A lysine on one strand of the target, a MORN repeat variant from Lishizhenia, marks a site where charged side chains lie beside exposed valine and isoleucine. The binder directed at this site is a nanobody. All structures and outcomes here are computed, with effects on binding inferred from modelled complexes rather than measured.

Target sequence: MKHLKFLTAVLLSTTLVACGSSDEKKENKTEEQSIDLASLPLKDTTDNNIYQEWYEGHKQIKIKGGLDKDGKRHGVWKFYDVDGKDRSITTYKNGLRHGHTVVYYPNGMLNYKGEYDNDSTVGEWKFYMPDGSISKIVNYDEEK

Starting binder: EVQLVESGGGLVQAGGSLRLSCVASGIDVSKRLLAWYRQPPGNERDWVATIYKDLTSYADSVKGRFTVSRDNAKNTLYLQMNSLEPEDTATYYCWDDEGDIWGQGTLVTVSS

The two are predicted to dock like this:
Amino acid sequence: MKHLKFLTAVLLSTTLVACGSSDEKKENKTEEQSIDLASLPLKDTTDNNIYQEWYEGHKQIKIKGGLDKDGKRHGVWKFYDVDGKDRSITTYKNGLRHGHTVVYYPNGMLNYKGEYDNDSTVGEWKFYMPDGSISKIVNYDEEK
Amino acid sequence: EVQLVESGGGLVQAGGSLRLSCVASGIDVSKRLLAWYRQPPGNERDWVATIYKDLTSYADSVKGRFTVSRDNAKNTLYLQMNSLEPEDTATYYCWDDEGDIWGQGTLVTVSS
């Protein structure tokens, strides 16, 4: 059972705010579902140290990833656009970007990809145009 | 309902190899971000490896020794573990990101 339970005890008895319409409050049909979602915290960490954050309204996950023992980002982190499409995927080690990163355009095509070593760019980075054609390739290992 | 069932753990000598399996039901492994975590005795659960679409990522401690993969036809996630070290001793879990579902775990013991 999710943390919705620690807040749901009041939902049956409460007045509610549903959509942004100001003409009237229609609590009983739309609000029932909206109230349950709106009562949930927008930021949460599970018992297994998985962080998650939601866009306002709690209908769409915004970012999700694991934490290390000190609460810093660790492992693969995924960031979503408001419509649920992938925005970026980045690997972290103890709070620093470390490993592969991929960033997408809003149309779902690759924007760029590459690798970090503790927040420093390393290796080959590829940058793309929105139509999928390659814009630029940079190899940071040769600059070291 | 989403279920993840790990298998393939056991006792192996250092330098050996082992392949873990995670059979999924209720999801399509080809469309999910899936990961392996491990929990050494007396320690917290640590990230090991992730697979999503064509992306694979590894913790530094296993990079070059472990390979995550999947078989879409069997709806199964794998972890191939080579050059095992005693420090790899842990219970290994698979995890589904979207559902926040964990398997029951499979114990790997690496003897020196």
């Amino acid at each position: 059972m999710k943390h919705l339970k620690f807040l749901t005890a009041v939902l049956l008895s409460t007045t509610l705010v549903a959509c942004g319409s100001s003409d009237e409050k229609k609590e009983n049909k739309t609000e029932e579902q909206s109230i349950d979602l709106a009562s949930l915290p927008l930021k949460d960490t599970t018992d297994n140290n998985i962080y998650q954050e939601w866009y306002e309204g709690h209908k769409q996950i915004k970012i999700k990833g694991g934490l290390d023992k000190d609460g810093k980002r660790h492992g693969v982190w995924k960031f979503y656009d408001v419509d649920g499409k992938d925005r970026s995927i980045t690997t972290y080690k103890n709070g620093l970007r470390h490993g592969h990163t991929v960033v997408y355009y809003p149309n779902g095509m690759l924007n760029y990809k590459g690798e970090y070593d503790n927040d420093s760019t390393v290796g080959e980075w590829k940058f793309y145009m929105p139509d999928g054609s390659i814009s630029k390739i940079v190899n940071y290992d040769e600059e070291k | 309902e989403v279920q993840l069932v790990e298998s393939g753990g056991g006792l192996v000598q250092a330098g050996g190899s082992l392949r873990l399996s995670c059979v999924a039901s209720g999801i399509d492994v080809s469309k999910r971000l899936l990961a392996w975590y491990r929990q050494p005795p007396g320690n917290e659960r640590d990230w090991v490896a992730t697979i999503y679409k064509d992306l694979t990522s590894y913790a530094d401690s296993v990079k070059g020794r472990f390979t995550v993969s999947r078989d879409n036809a069997k709806n199964t996630l794998y972890l191939q573990m080579n050059s095992l070290e005693p420090e790899d001793t842990a219970t290994y879990y698979c995890w589904d990101d979207e559902g926040d579902i964990w398997g029951q775990g499979t114990l790997v013991t690496v003897s020196s």

Numbering is sequential along each chain and follows no antibody scheme. Residues belong to the binder unless assigned to the target. Each trial modifies the working design, the best so far.

## Trial 1

Y52W + D100N replaces a CDR2 tyrosine that hydrogen-bonds to target K78 and D86 and rests against target I89, and a CDR3 aspartate that grazes target T46, I50 and K64. Predicted affinity is greatly diminished versus the starting design. No reliable complex emerges, so contacts cannot explain the loss.

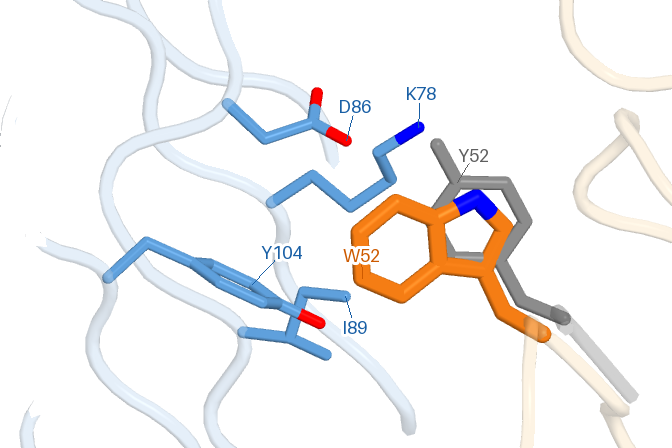
Y52W is shown with the old side chain gray, the new one orange, and target K78, D86, I89 and Y104 blue. These views use one predicted model apiece and draw its polar contacts as dashes; the text follows the consensus of the predictions, so the two can differ.

## Trial 2

The binder is altered by T56P + D97I. T56 in CDR2 skims target H100, while D97 in CDR3 forms a salt bridge with target K64 and a hydrogen bond with target Y80. The modelled grip is loosened. P56 gains a backbone hydrogen bond to target H100, but I97 loses both polar side-chain interactions, Y52 releases target K78, and E98 pairs with that lysine close to the like-charged target D86. This disturbed polar network may account for the decline.

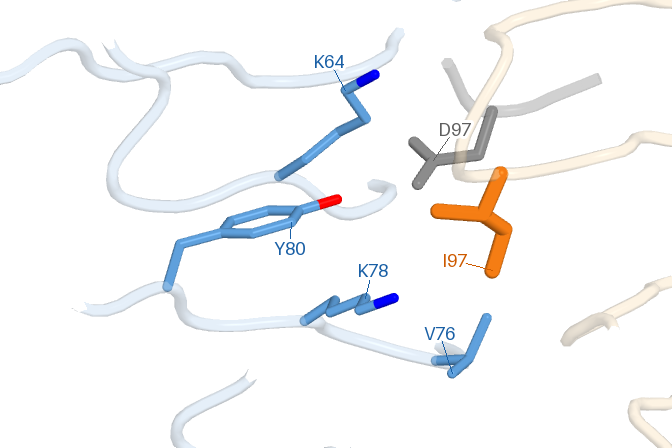
D97I is shown with target K64, V76, K78 and Y80.

## Trial 3

Here D97R + D100E is examined, changing the partner of target K64 and Y80 together with the peripheral D100. Predicted binding is sharply diminished, and the binder has no dependable placement. Repulsion between arginine and target K64 is plausible, although neither substitution is isolated.

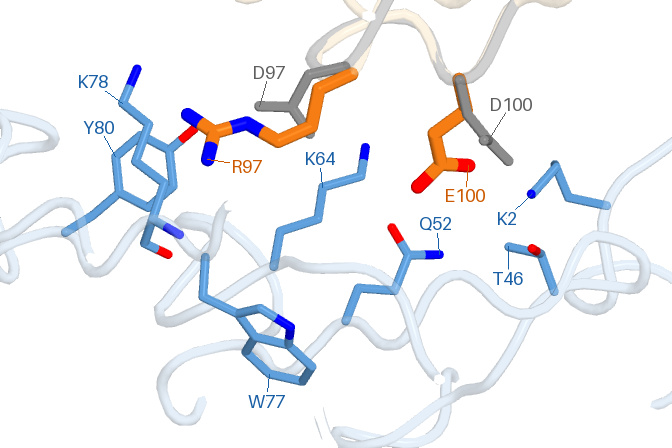
D97R + D100E is laid onto the earlier design's pose, near target T46, K64, K78 and Y80.

## Trial 4

Y52Q + L55N puts amides in place of the tyrosine bridging target K78 and D86 and the CDR2 leucine lying against target I89 and H100. What the pair does is greatly reduce computed binding. No binding mode is well defined, but the loss of nonpolar surface over target I89 may contribute.

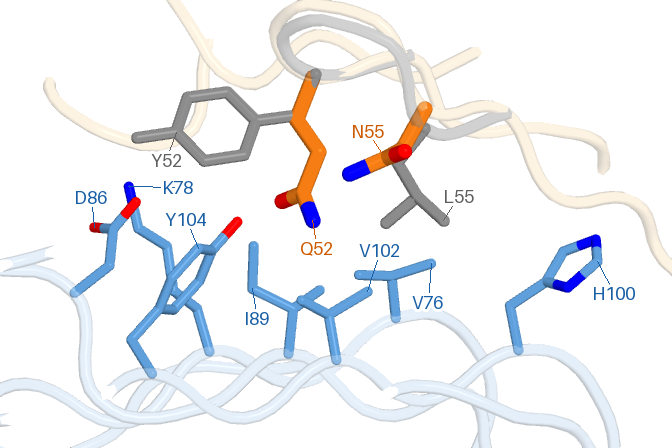
Y52Q + L55N is overlaid on the earlier pose, with target K78, D86, I89 and H100.

## Trial 5

Y52F removes only the hydroxyl through which Y52 hydrogen-bonds to target K78 and D86. Predicted affinity falls far below that of the working design, and the geometry of the complex becomes uncertain. An aromatic ring alone appears insufficient beside these charged residues, where a hydroxyl can accept a hydrogen bond from lysine and donate one to aspartate.

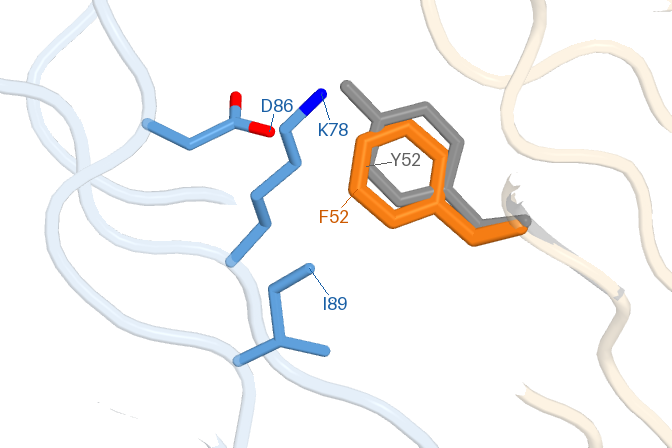
Y52F is overlaid on the earlier pose, with target K78, D86 and I89.

## Trial 6

The binder is altered by T50G + Y52K, affecting the CDR2 threonine resting on target V76 and the tyrosine linking target K78 and D86. Its predicted grip is much loosened. There is no trustworthy pose to inspect, though glycine offers no side chain for packing and lysine cannot reproduce the dual role of the hydroxyl.

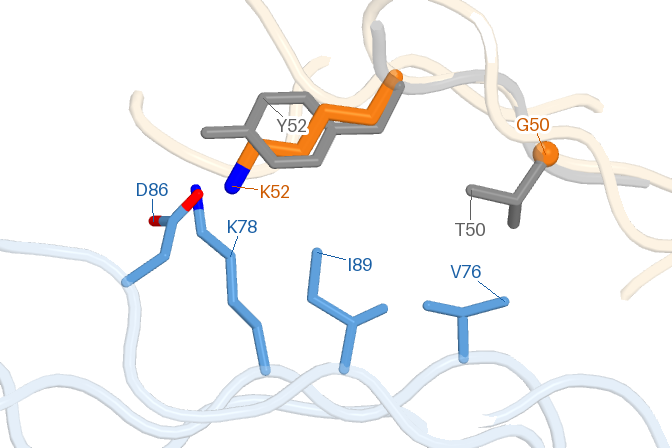
T50G + Y52K is overlaid on the earlier pose, with target V76, K78, D86 and I89.

## Trial 7

Here T56I is examined, at a position in only marginal contact with target H100. Predicted binding is enhanced, and the variant becomes the working design. The I56 backbone hydrogen-bonds to target H100, L33 in CDR1 meets target K78, and framework R45 loses its hydrogen bond to target N48. The new side chain may act indirectly, by shaping CDR2.

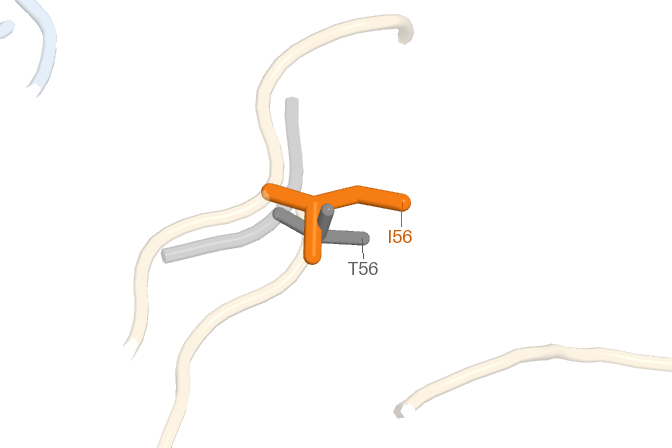
T56I is shown, with no target residue near enough to draw.

## Trial 8

I56L exchanges the isoleucine, whose backbone bonds to target H100, for its isomer. What this does is reduce expected binding. The backbone bond persists, so the contacts offer no explanation. The position may favor a side chain that is both nonpolar and β-branched.

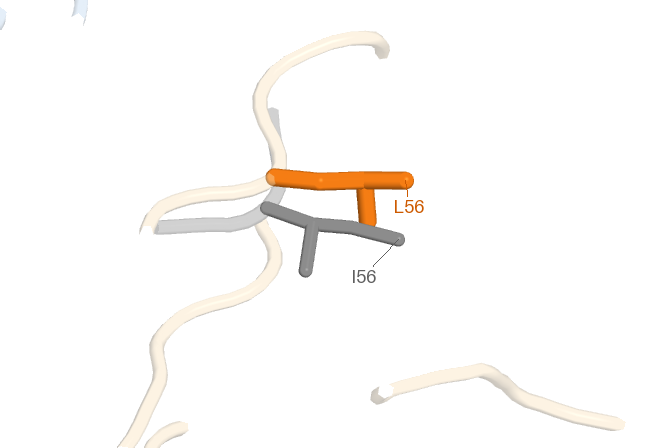
I56L is shown, with no target residue in drawing range.

## Trial 9

T50I + Y52W enlarges both the residue against target V76 and the ring contacting target K78, D86 and I89. Predicted affinity is greatly diminished versus the working design. I50 retains its contact, but W52 touches target D86 and I89 without either hydrogen bond. S57 also loses its bond to target T91, and W95 leaves target I50, suggesting that the added bulk shifts the interface.

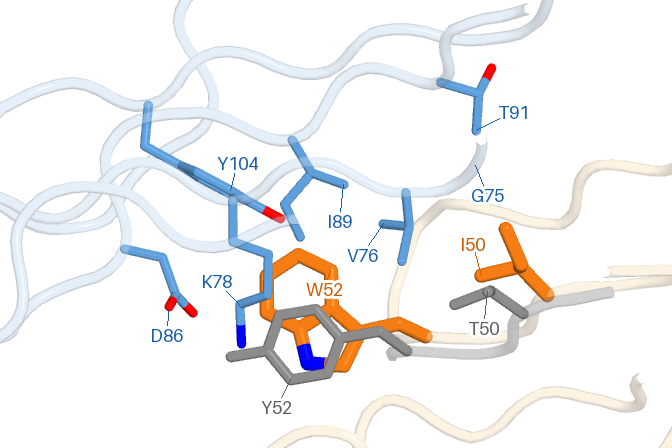
T50I + Y52W is shown with target V76, K78, D86, I89 and T91.

## Trial 10

The binder is altered by I56S + G99L. I56 bonds to target H100 through its backbone, and G99 in CDR3 has no persistent contact. The computed grip is greatly loosened. S56 keeps the backbone bond and L99 finds no steady partner, while Y52 loses its bond to target K78 and L55 parts from target I89. These losses suggest a displaced CDR2.

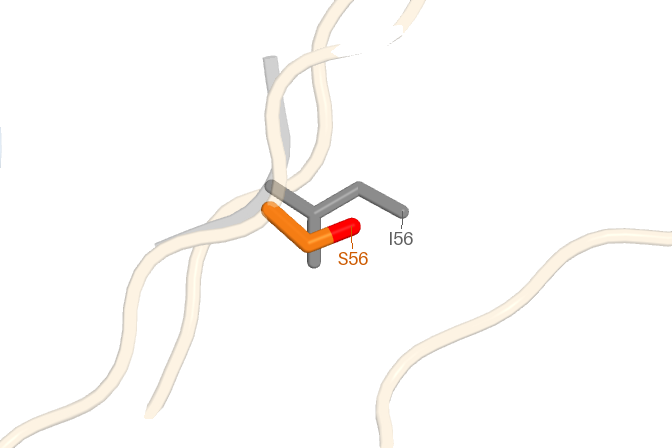
I56S is shown, with no target residue close enough to include.

## Trial 11

Here Y52K is examined alone, replacing the tyrosine that engages target K78, D86 and I89. Modelled binding is strongly diminished. K52 touches target I89 and forms a salt bridge with target D86, but K53 loses its own bridge to that aspartate. The new ion pair probably just replaces an existing one, while the link from position 52 to target K78 is lost.

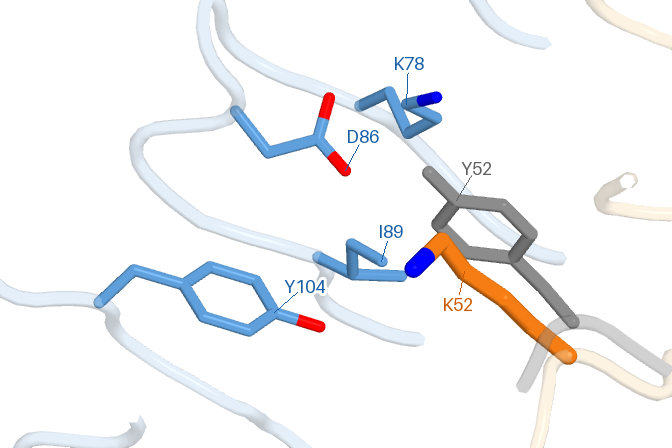
Y52K is shown with target K78, D86, I89 and Y104.

## Trial 12

D97Q + E98I removes two CDR3 charges: D97 holds target K64 by a salt bridge and a backbone hydrogen bond, and E98 merely brushes it. What the pair does is boost predicted binding, and both substitutions are carried forward. Q97 keeps the backbone bond and hydrogen-bonds to target Y80, while I98 adds a second backbone bond to target K64 and leans on target Y80. Together these contacts apparently outweigh the lost salt bridge.

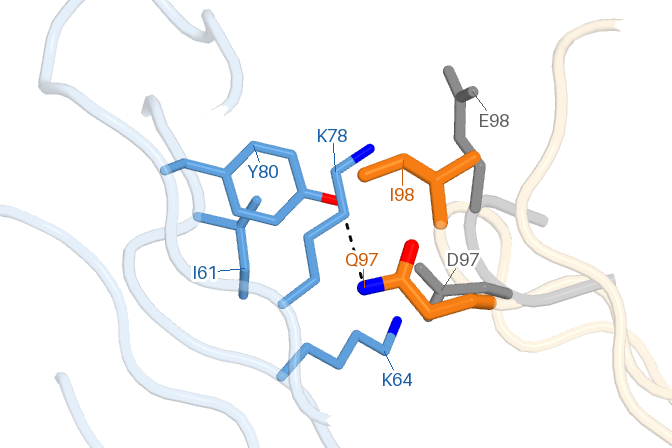
D97Q + E98I is shown with target I61, K64, K78 and Y80.

## Trial 13

Y52F + S57N changes the hydrogen-bond partners of target K78 and D86 and of target T91, respectively. Predicted affinity drops far below that of the working design. N57 keeps the bond to target T91 and adds one to the backbone of target H100, but F52 touches only target I89, and K53 loses its salt bridge. Given trial 5, the missing tyrosine hydroxyl is the likely cause.

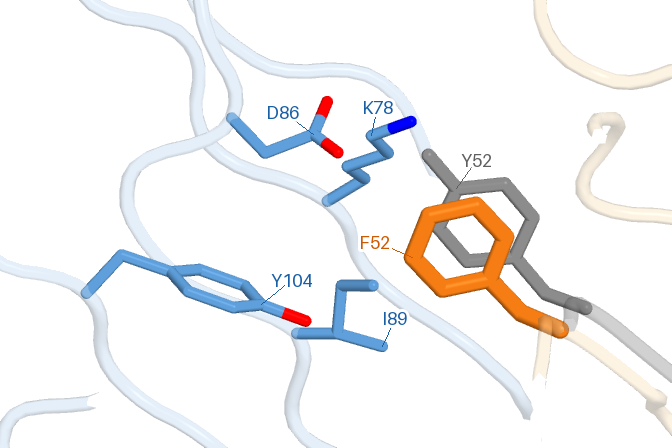
Y52F is shown with target K78, D86, I89 and Y104.

## Trial 14

The binder is altered by Q97L, at the glutamine contacting target K64 and Y80. Its expected grip is much loosened. L97 retains the contacts with target K64 but cannot bond to target Y80, and it settles against target K78, which Y52 releases. I97 in trial 2 accompanies the same release, suggesting that an aliphatic residue here disrupts the neighboring polar network.

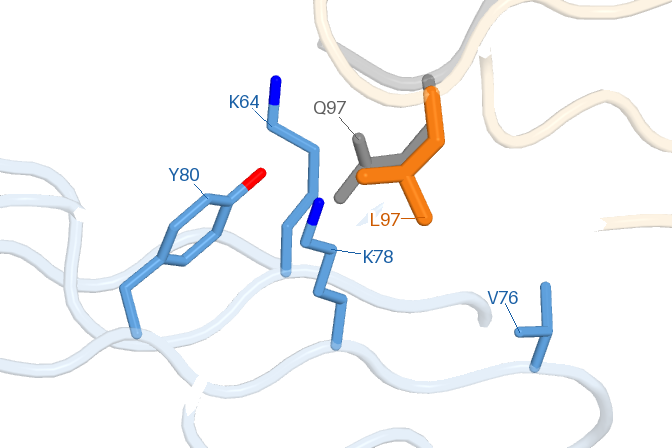
Q97L is shown with target K64, V76, K78 and Y80.

## Trial 15

Here L55F + G99L is examined. In the working design L55 lies against target H100 alone, and G99 has no stable contact. Predicted binding is enhanced, and both substitutions are kept. F55 spreads across target V76, I89, H100, T101 and V102, although K53 loses its bridge to target D86. L99 remains without a steady partner, so broader packing by the ring is a plausible reason, but F55 is not tested alone.

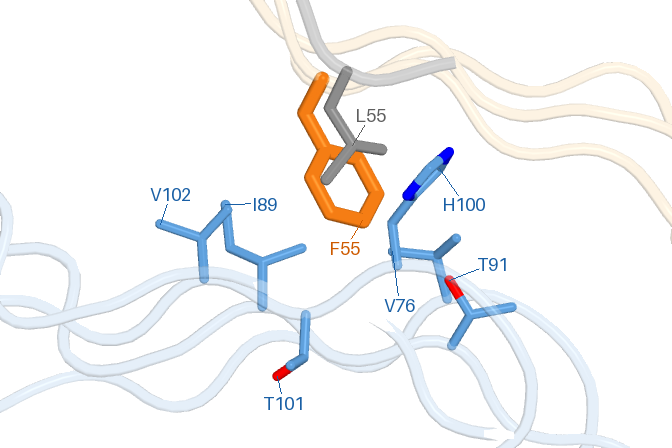
L55F is shown with target V76, I89, T91, H100, T101 and V102.

## Trial 16

Y52W + F55N replaces the tyrosine bonded to target K78 and D86 and the phenylalanine covering the patch around target I89 and V102. What the pair does is reduce computed binding. W52 rests on target V76 and I89 without hydrogen bonds, and N55 scarcely reaches target V102. Both the polar and the nonpolar losses probably contribute.

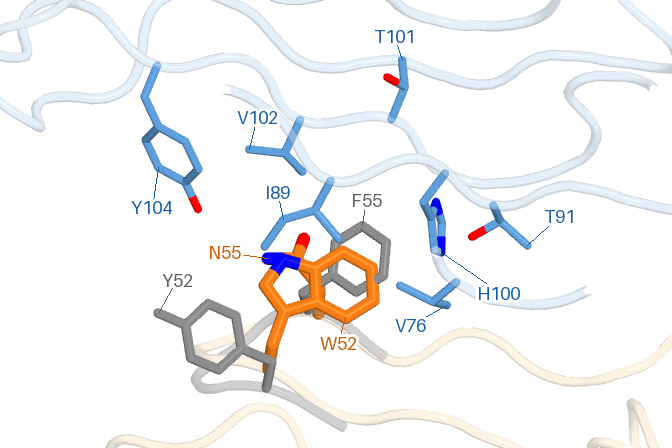
Y52W + F55N is shown with target V76, I89, H100 and V102.

## Final design and target preferences

The best design carries L55F + T56I + D97Q + E98I + G99L. It is predicted to bind far better than the starting design, through a confidently modelled interface.

Final binder: EVQLVESGGGLVQAGGSLRLSCVASGIDVSKRLLAWYRQPPGNERDWVATIYKDFISYADSVKGRFTVSRDNAKNTLYLQMNSLEPEDTATYYCWDQILDIWGQGTLVTVSS

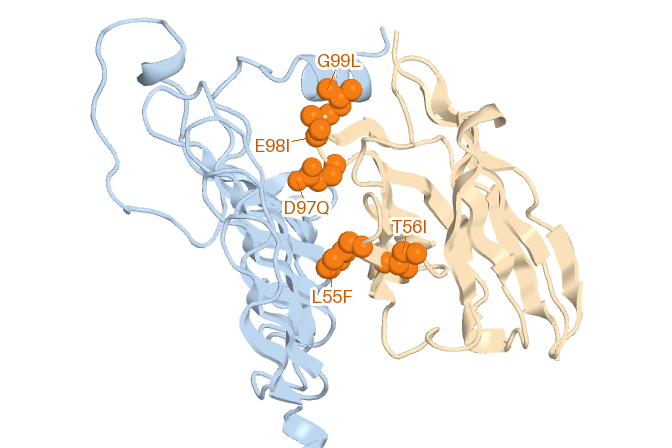
The final complex is shown with the target pale blue, the binder pale orange, and side chains that differ from the start as orange spheres.

In CDR2, the predictions favor tyrosine at position 52, with its hydroxyl linking target K78 and D86 and its ring against target I89. Every variant with phenylalanine, tryptophan, glutamine or lysine there fares worse. They also favor isoleucine at 56, apparently for indirect reasons, and a design with phenylalanine at 55 covering the largely nonpolar patch around target V76, I89 and V102. T50 and S57 supply small polar side chains at target V76 and T91, but are only ever varied together with Y52.

In CDR3, the predictions favor glutamine at 97 paired with isoleucine at 98, giving two backbone bonds to target K64 and a side-chain bond to target Y80. W95 and the framework residues W47 and W102 add aromatic packing, and D60 pairs with target K93, though none of these is varied. The models disfavor aliphatic residues at 97 and leucine at 56. On the weaker evidence of paired substitutions, arginine at 97, asparagine at 55, and serine or proline at 56 are also best avoided.